Researcher: The target is the pilus assembly protein PilZ: MAEKRNINRYRKRLQLRFGENGPAHMAFTEDISESGLFIRTSRVYPPNTNLEIELLSIEDDELVNMKGVVMWAKAVPSALLRTAKKSGMGVKITNITSGEECYNKLLD

The starting nanobody, numbered sequentially along its chain, is: QVQLQESGGGLVQAGGSLRLSCAASGSIPIIDLVTWYRQAPGKQREWVATMTPKGRKNYASSVEGRFTLSRDNAKNTVYLQMNSLKPEDTAVYYCNLTADEKEYWGQGTQVTVSS

Modeller: All structures and binding outcomes here are computed, not measured.

Researcher: The first design pairs K54R and N58E in CDR2. Binder K54 touches target D61 and hydrogen-bonds to it through the backbone, while binder N58 bonds to target E54 and N65 and rests against L63. Is the prediction better, worse or a tie?

Modeller: Far worse, with no reliable placement on the target. A new carboxylate beside target E54 could be repelled, but this design can't separate the two swaps.

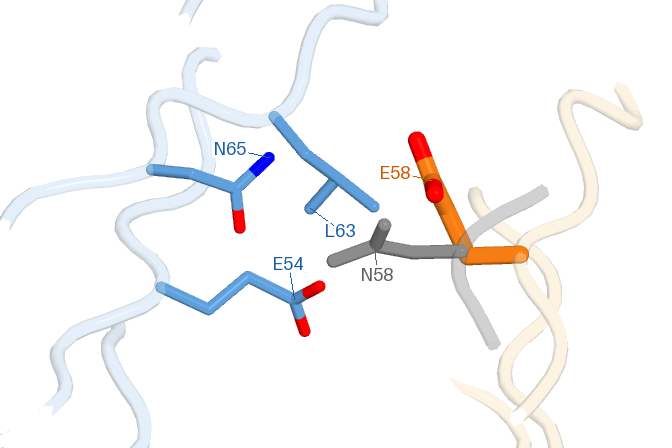
N58E beside target E54, L63 and N65, with the old side chain gray, the new one orange and target residues blue. In every panel, a dashed line is a polar contact in that particular model; the text counts only contacts that most of the models share.

Researcher: Take L33T with K54N. Binder L33, in CDR1, leans on target L56, and K54 contacts target D61. Is affinity likely to rise or fall?

Modeller: It is predicted to fall sharply, and the binding mode becomes uncertain. Threonine may offer target L56 too little hydrophobic surface, though K54N could also be responsible.

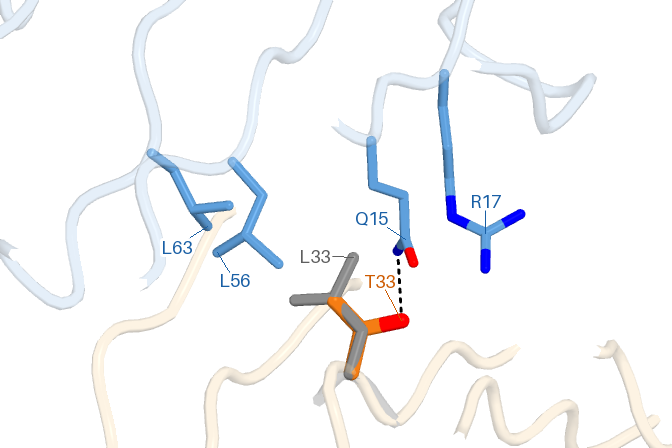
L33T near target Q15, R17, L56 and L63.

Researcher: Binder P53, in CDR2, only grazes target D61. Is P53A worth pursuing?

Modeller: Yes, it is predicted to bind better and becomes the incumbent. A53 makes a backbone hydrogen bond to target D61, and binder R56 gains a salt bridge to target E62. Unlike proline, alanine has a backbone NH to donate, which probably suits this acidic patch.

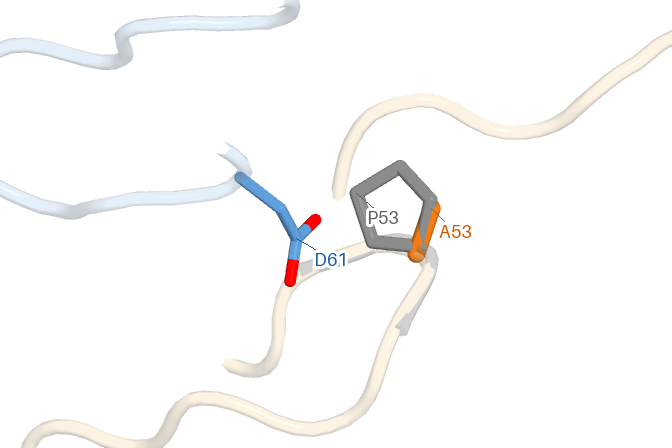
P53A next to target D61.

Researcher: Consider E101I in CDR3. The glutamate lies against target R13 and F28 and forms a salt bridge with R13. Does the swap raise, lower or preserve binding?

Modeller: It lowers predicted binding greatly, leaving no dependable complex. Isoleucine can't pair with the arginine's charge, which is the likely cost.

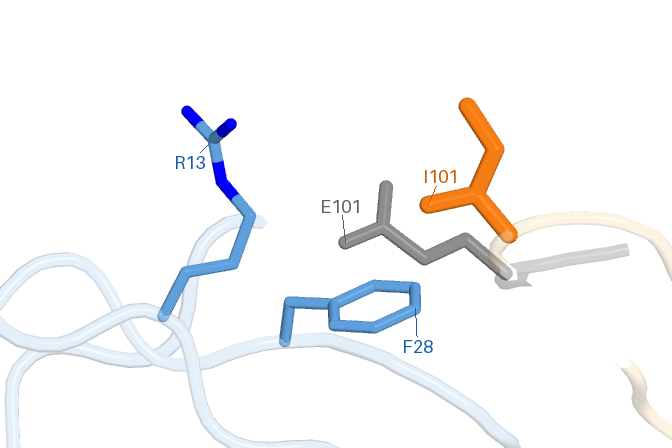
E101I beside target R13 and F28.

Researcher: How would you tag N58Y, replacing the binder asparagine that bonds to target E54 and N65 and touches L63?

Modeller: Far worse in the prediction, with no settled position on the target. A large ring probably can't reproduce the compact amide's hydrogen bonds.

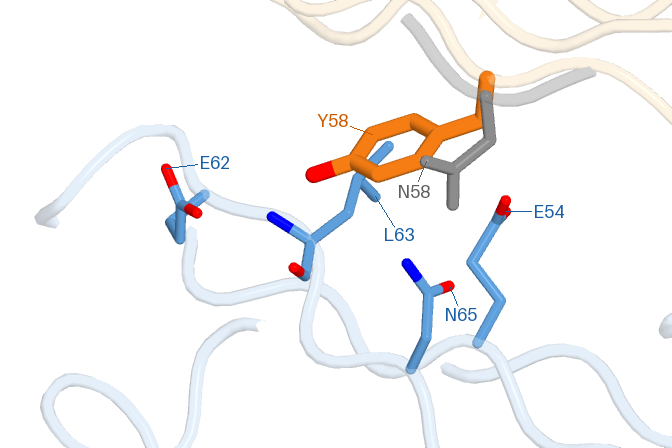
N58Y laid onto the earlier design's pose, near target E54, L63 and N65.

Researcher: Would N58S, a smaller side chain facing those same target residues, gain or lose affinity?

Modeller: It is expected to lose affinity. Serine keeps the bond to target E54 but gives up N65 and L63, although binder T98 now touches target M26. It seems too short to do the amide's whole job.

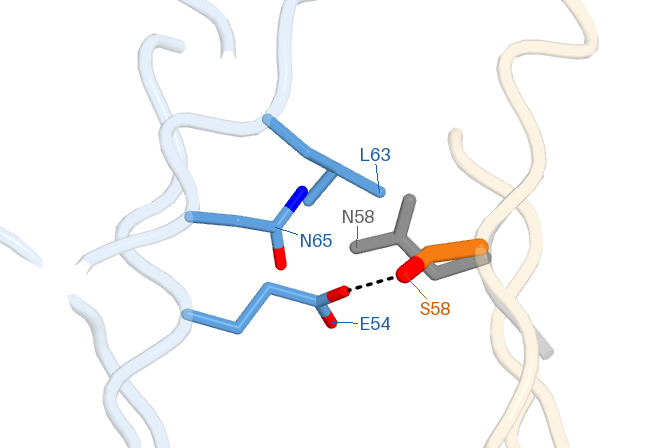
N58S with target E54, L63 and N65.

Researcher: Binder R56, in CDR2, has that salt bridge to target E62. Is R56Y worth pursuing?

Modeller: No, it is predicted to bind much worse. Tyrosine lies against target E62 and L63, but that contact apparently can't replace a positive charge beside an acidic stretch.

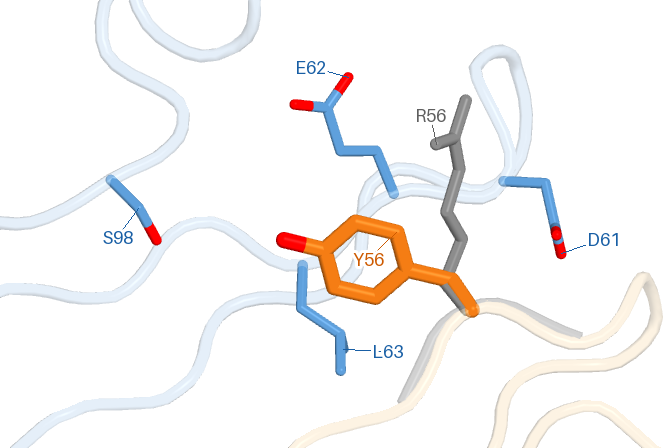
R56Y near target D61, E62 and L63.

Researcher: Consider E101L, again replacing the binder's contacts with target R13 and F28. What happens to binding?

Modeller: Predicted binding drops steeply. Leucine keeps the contact with target F28 but loses R13. Together with isoleucine, this suggests the position needs its charge more than extra hydrophobicity.

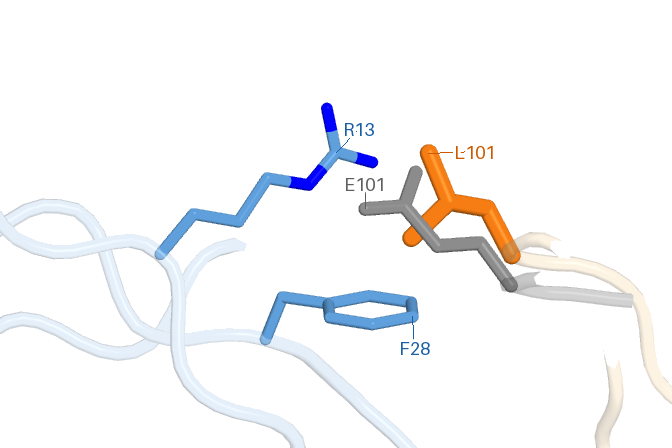
E101L beside target R13 and F28.

Researcher: Binder D32, in CDR1, just brushes target Q15, L56 and I58. Is D32P better, worse or a tie?

Modeller: Worse, as modelled. Proline makes no lasting contact, binder L33 leaves target L56, and binder T98 switches its hydrogen bond from target Q15 to R17. The rigid ring may reshape the loop and displace its neighbour.

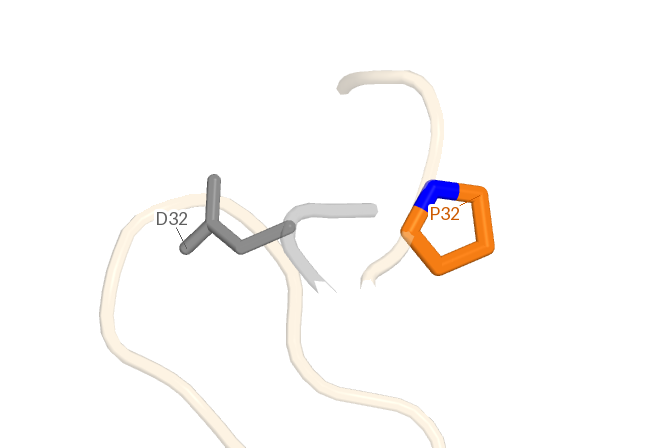
D32P, with the old binder laid onto the new pose and no target residue close enough to draw.

Researcher: Binder T35, also in CDR1, hardly reaches target R17. Is T35Y likely to gain or lose affinity?

Modeller: It is predicted to gain, and joins P53A in the incumbent. The ring lies against target R17, plausibly filling space threonine left open, and aromatic rings pair well with arginine. The surroundings shift too. Binder Y37 moves its backbone partner from target A24 to P23, binder W47 meets target G22, binder T98 trades target Q15 for R17, and binder N58 slips off target L63.

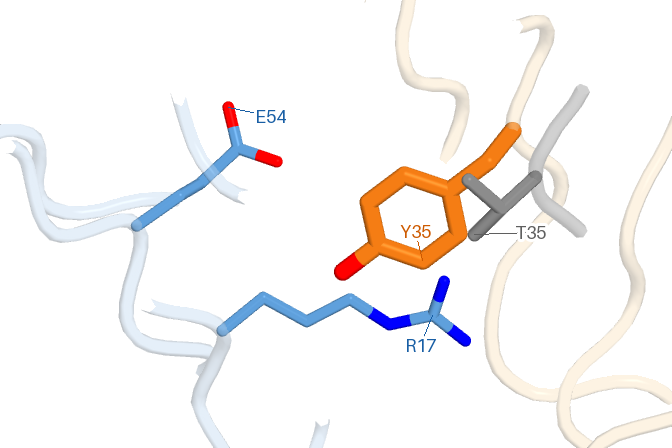
T35Y with target R17 and E54.

Researcher: Binder T52, in CDR2, hydrogen-bonds to target D61 and touches L63. Is T52N worth pursuing?

Modeller: No, its predicted binding is far worse. Asparagine still touches target L63 but bonds to the backbone of D61. Binder K54 loses its own bond to D61 and binder R56 leaves L63, while binder Q44 gains a bond to target N21. Threonine's small hydroxyl side chain seems to keep this loop seated.

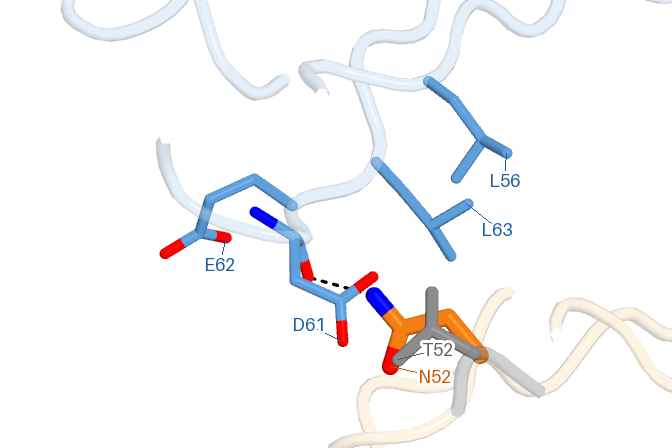
T52N among target L56, D61, E62 and L63.

Researcher: Consider T52R, in that same spot by target D61 and L63. Does it raise, lower or preserve binding?

Modeller: It lowers it severely in the prediction, and no trustworthy arrangement emerges. The charge looks complementary to target D61, but arginine is probably too long for this niche.

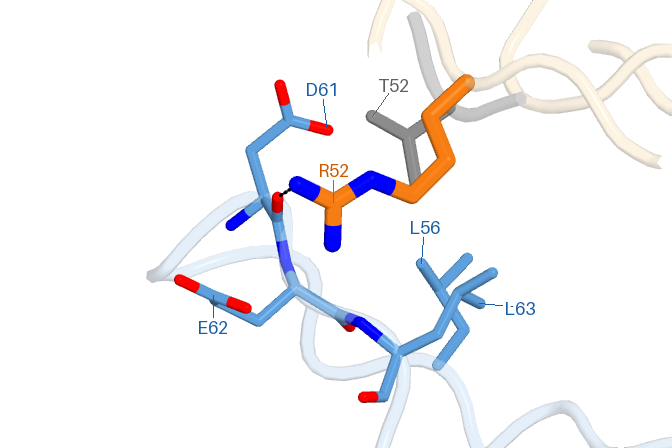
T52R among target L56, D61, E62 and L63.

Researcher: In the incumbent, binder N58 still bonds to target E54 and N65. Which tag does N58L get?

Modeller: Far worse, with no clear binding mode predicted. Leucine is close to asparagine in size but can't make side-chain hydrogen bonds, so polarity appears to matter here too.

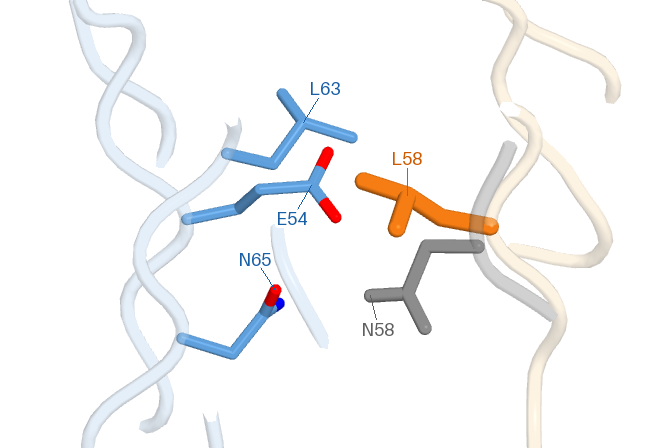
N58L laid onto the earlier design's pose, near target E54, L63 and N65.

Researcher: Binder N96, in CDR3, hydrogen-bonds to target R17. Would N96D gain or lose affinity?

Modeller: It is expected to lose a great deal, and the model can't place it reliably. The contacts don't explain this, since aspartate might pair with arginine. Perhaps another charge is unwelcome where binder E103 already pairs with target R17.

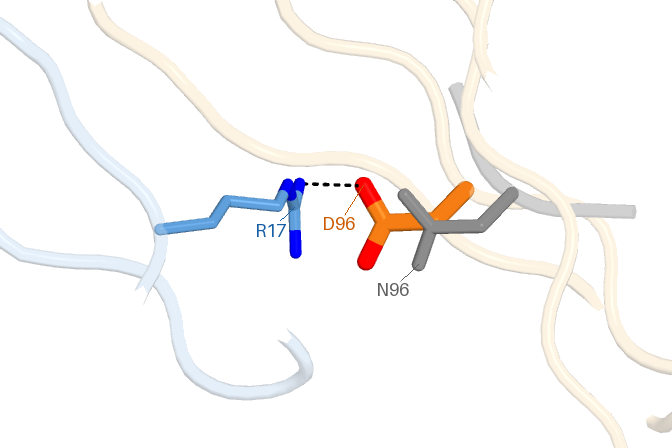
N96D beside target R17.

Researcher: In CDR3, binder T98 bonds to target R17, while binder D100 has no consistent partner. Is T98S with D100E worth pursuing?

Modeller: Yes, the pair is predicted to bind better, and both swaps enter the incumbent. S98 bonds to target Q15, while E100 still has no regular contact. Binder E103 gains contact with target M26, and binder W47 leaves target G22. The loop may settle more comfortably, but neither swap can be credited alone.

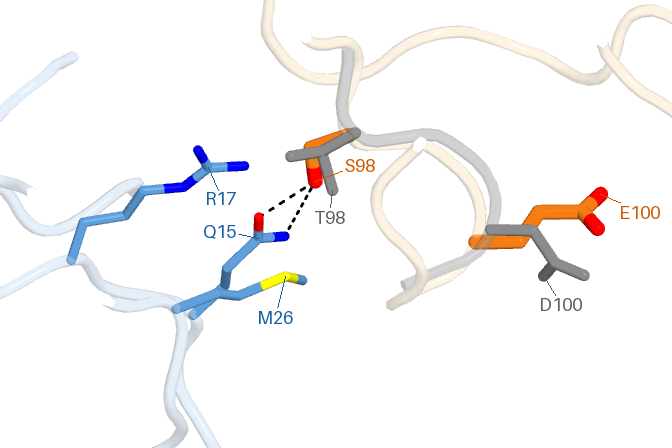
T98S and D100E, with target Q15, R17 and M26.

Researcher: Consider N58Q. Binder N58 now touches target L63 again, alongside its bonds to E54 and N65. What does the swap do to binding?

Modeller: It roughly preserves predicted binding, so the incumbent stays. Glutamine keeps target N65 and L63 but not E54. Binder R56 exchanges its salt bridge to target E62 for a bond to the D61 backbone, and binder S98 lets go of target Q15. Retaining an amide may be why this swap is tolerated.

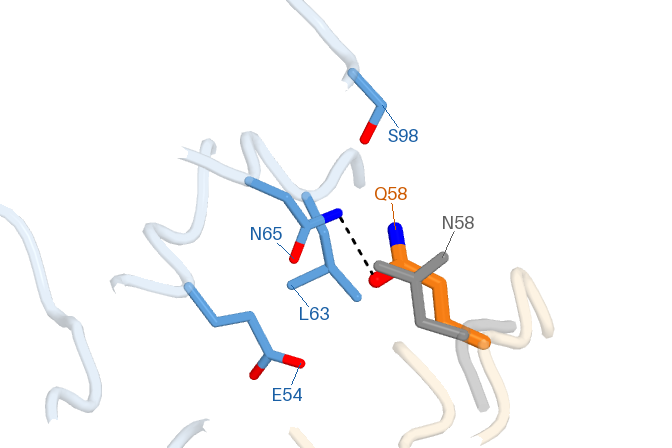
N58Q with target E54, L63 and N65.

Researcher: Binder K54 touches target D61 and bonds to it through the backbone. Is K54R alone better, worse or a tie?

Modeller: A predicted tie, leaving the incumbent in place. Arginine keeps both contacts, as one might expect when the charge is conserved and the bond uses the backbone. That points to N58E as the likelier problem in the first design, although the surrounding sequence has since changed.

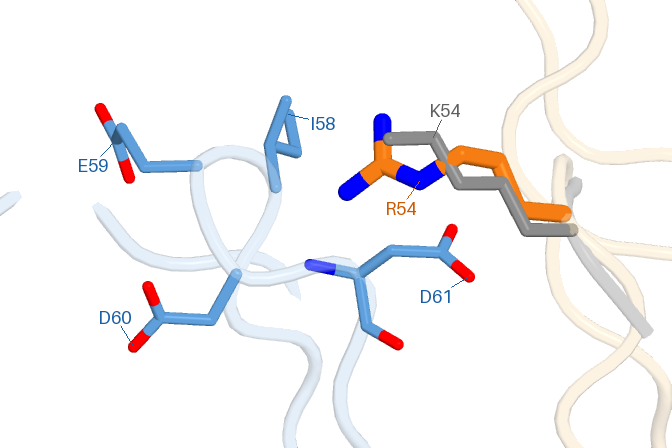
K54R near target I58, E59, D60 and D61.

Researcher: Binder L33 rests against target L56. Is L33F likely to gain or lose affinity?

Modeller: It is predicted to lose affinity. Phenylalanine reaches target L56, I58 and L63, binder D32 meets target I58, and binder T52 presses against target D61. However, the incumbent's hydrogen bond from binder Y35 to target E54 disappears. The larger ring may gain its contacts by nudging a neighbour out of place.

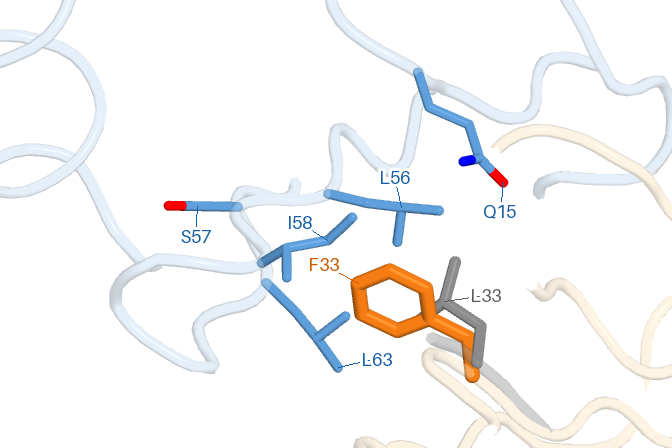
L33F near target L56, I58 and L63.

Researcher: Which design comes out best overall?

Modeller: The one carrying T35Y, P53A, T98S and D100E, which has a confidently modelled interface and is predicted to bind far better than the start: QVQLQESGGGLVQAGGSLRLSCAASGSIPIIDLVYWYRQAPGKQREWVATMTAKGRKNYASSVEGRFTLSRDNAKNTVYLQMNSLKPEDTAVYYCNLSAEEKEYWGQGTQVTVSS

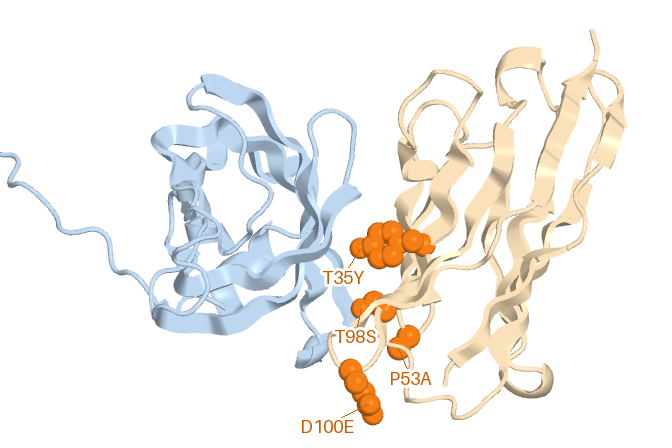
The final complex, with the target pale blue, the binder pale orange and side chains that differ from the start as orange spheres.

Researcher: So what does this target want from a binder?

Modeller: At target D61 and E62, the predictions favor a small hydroxyl at binder 52, a free backbone NH at 53, lysine or arginine at 54, and arginine at 56. Binder 58 does best with a neutral amide facing target E54, L63 and N65, beside the contacts that binder T50 makes with E54 and L63.

Around target R17, they favor tyrosine at binder 35 and neutral asparagine at 96, supported by binder Y37 and E103. Target R13 calls for the negative charge of binder E101. Leucine at binder 33 suits target L56, and serine at 98 reaches target Q15, though its benefit is only seen together with E100.

The predictions argue against trading the salt bridges at binder 56 and 101 for uncharged bulk, enlarging 33 or 52, removing the amide at 58, putting aspartate at 96, or placing proline at 32 or 53.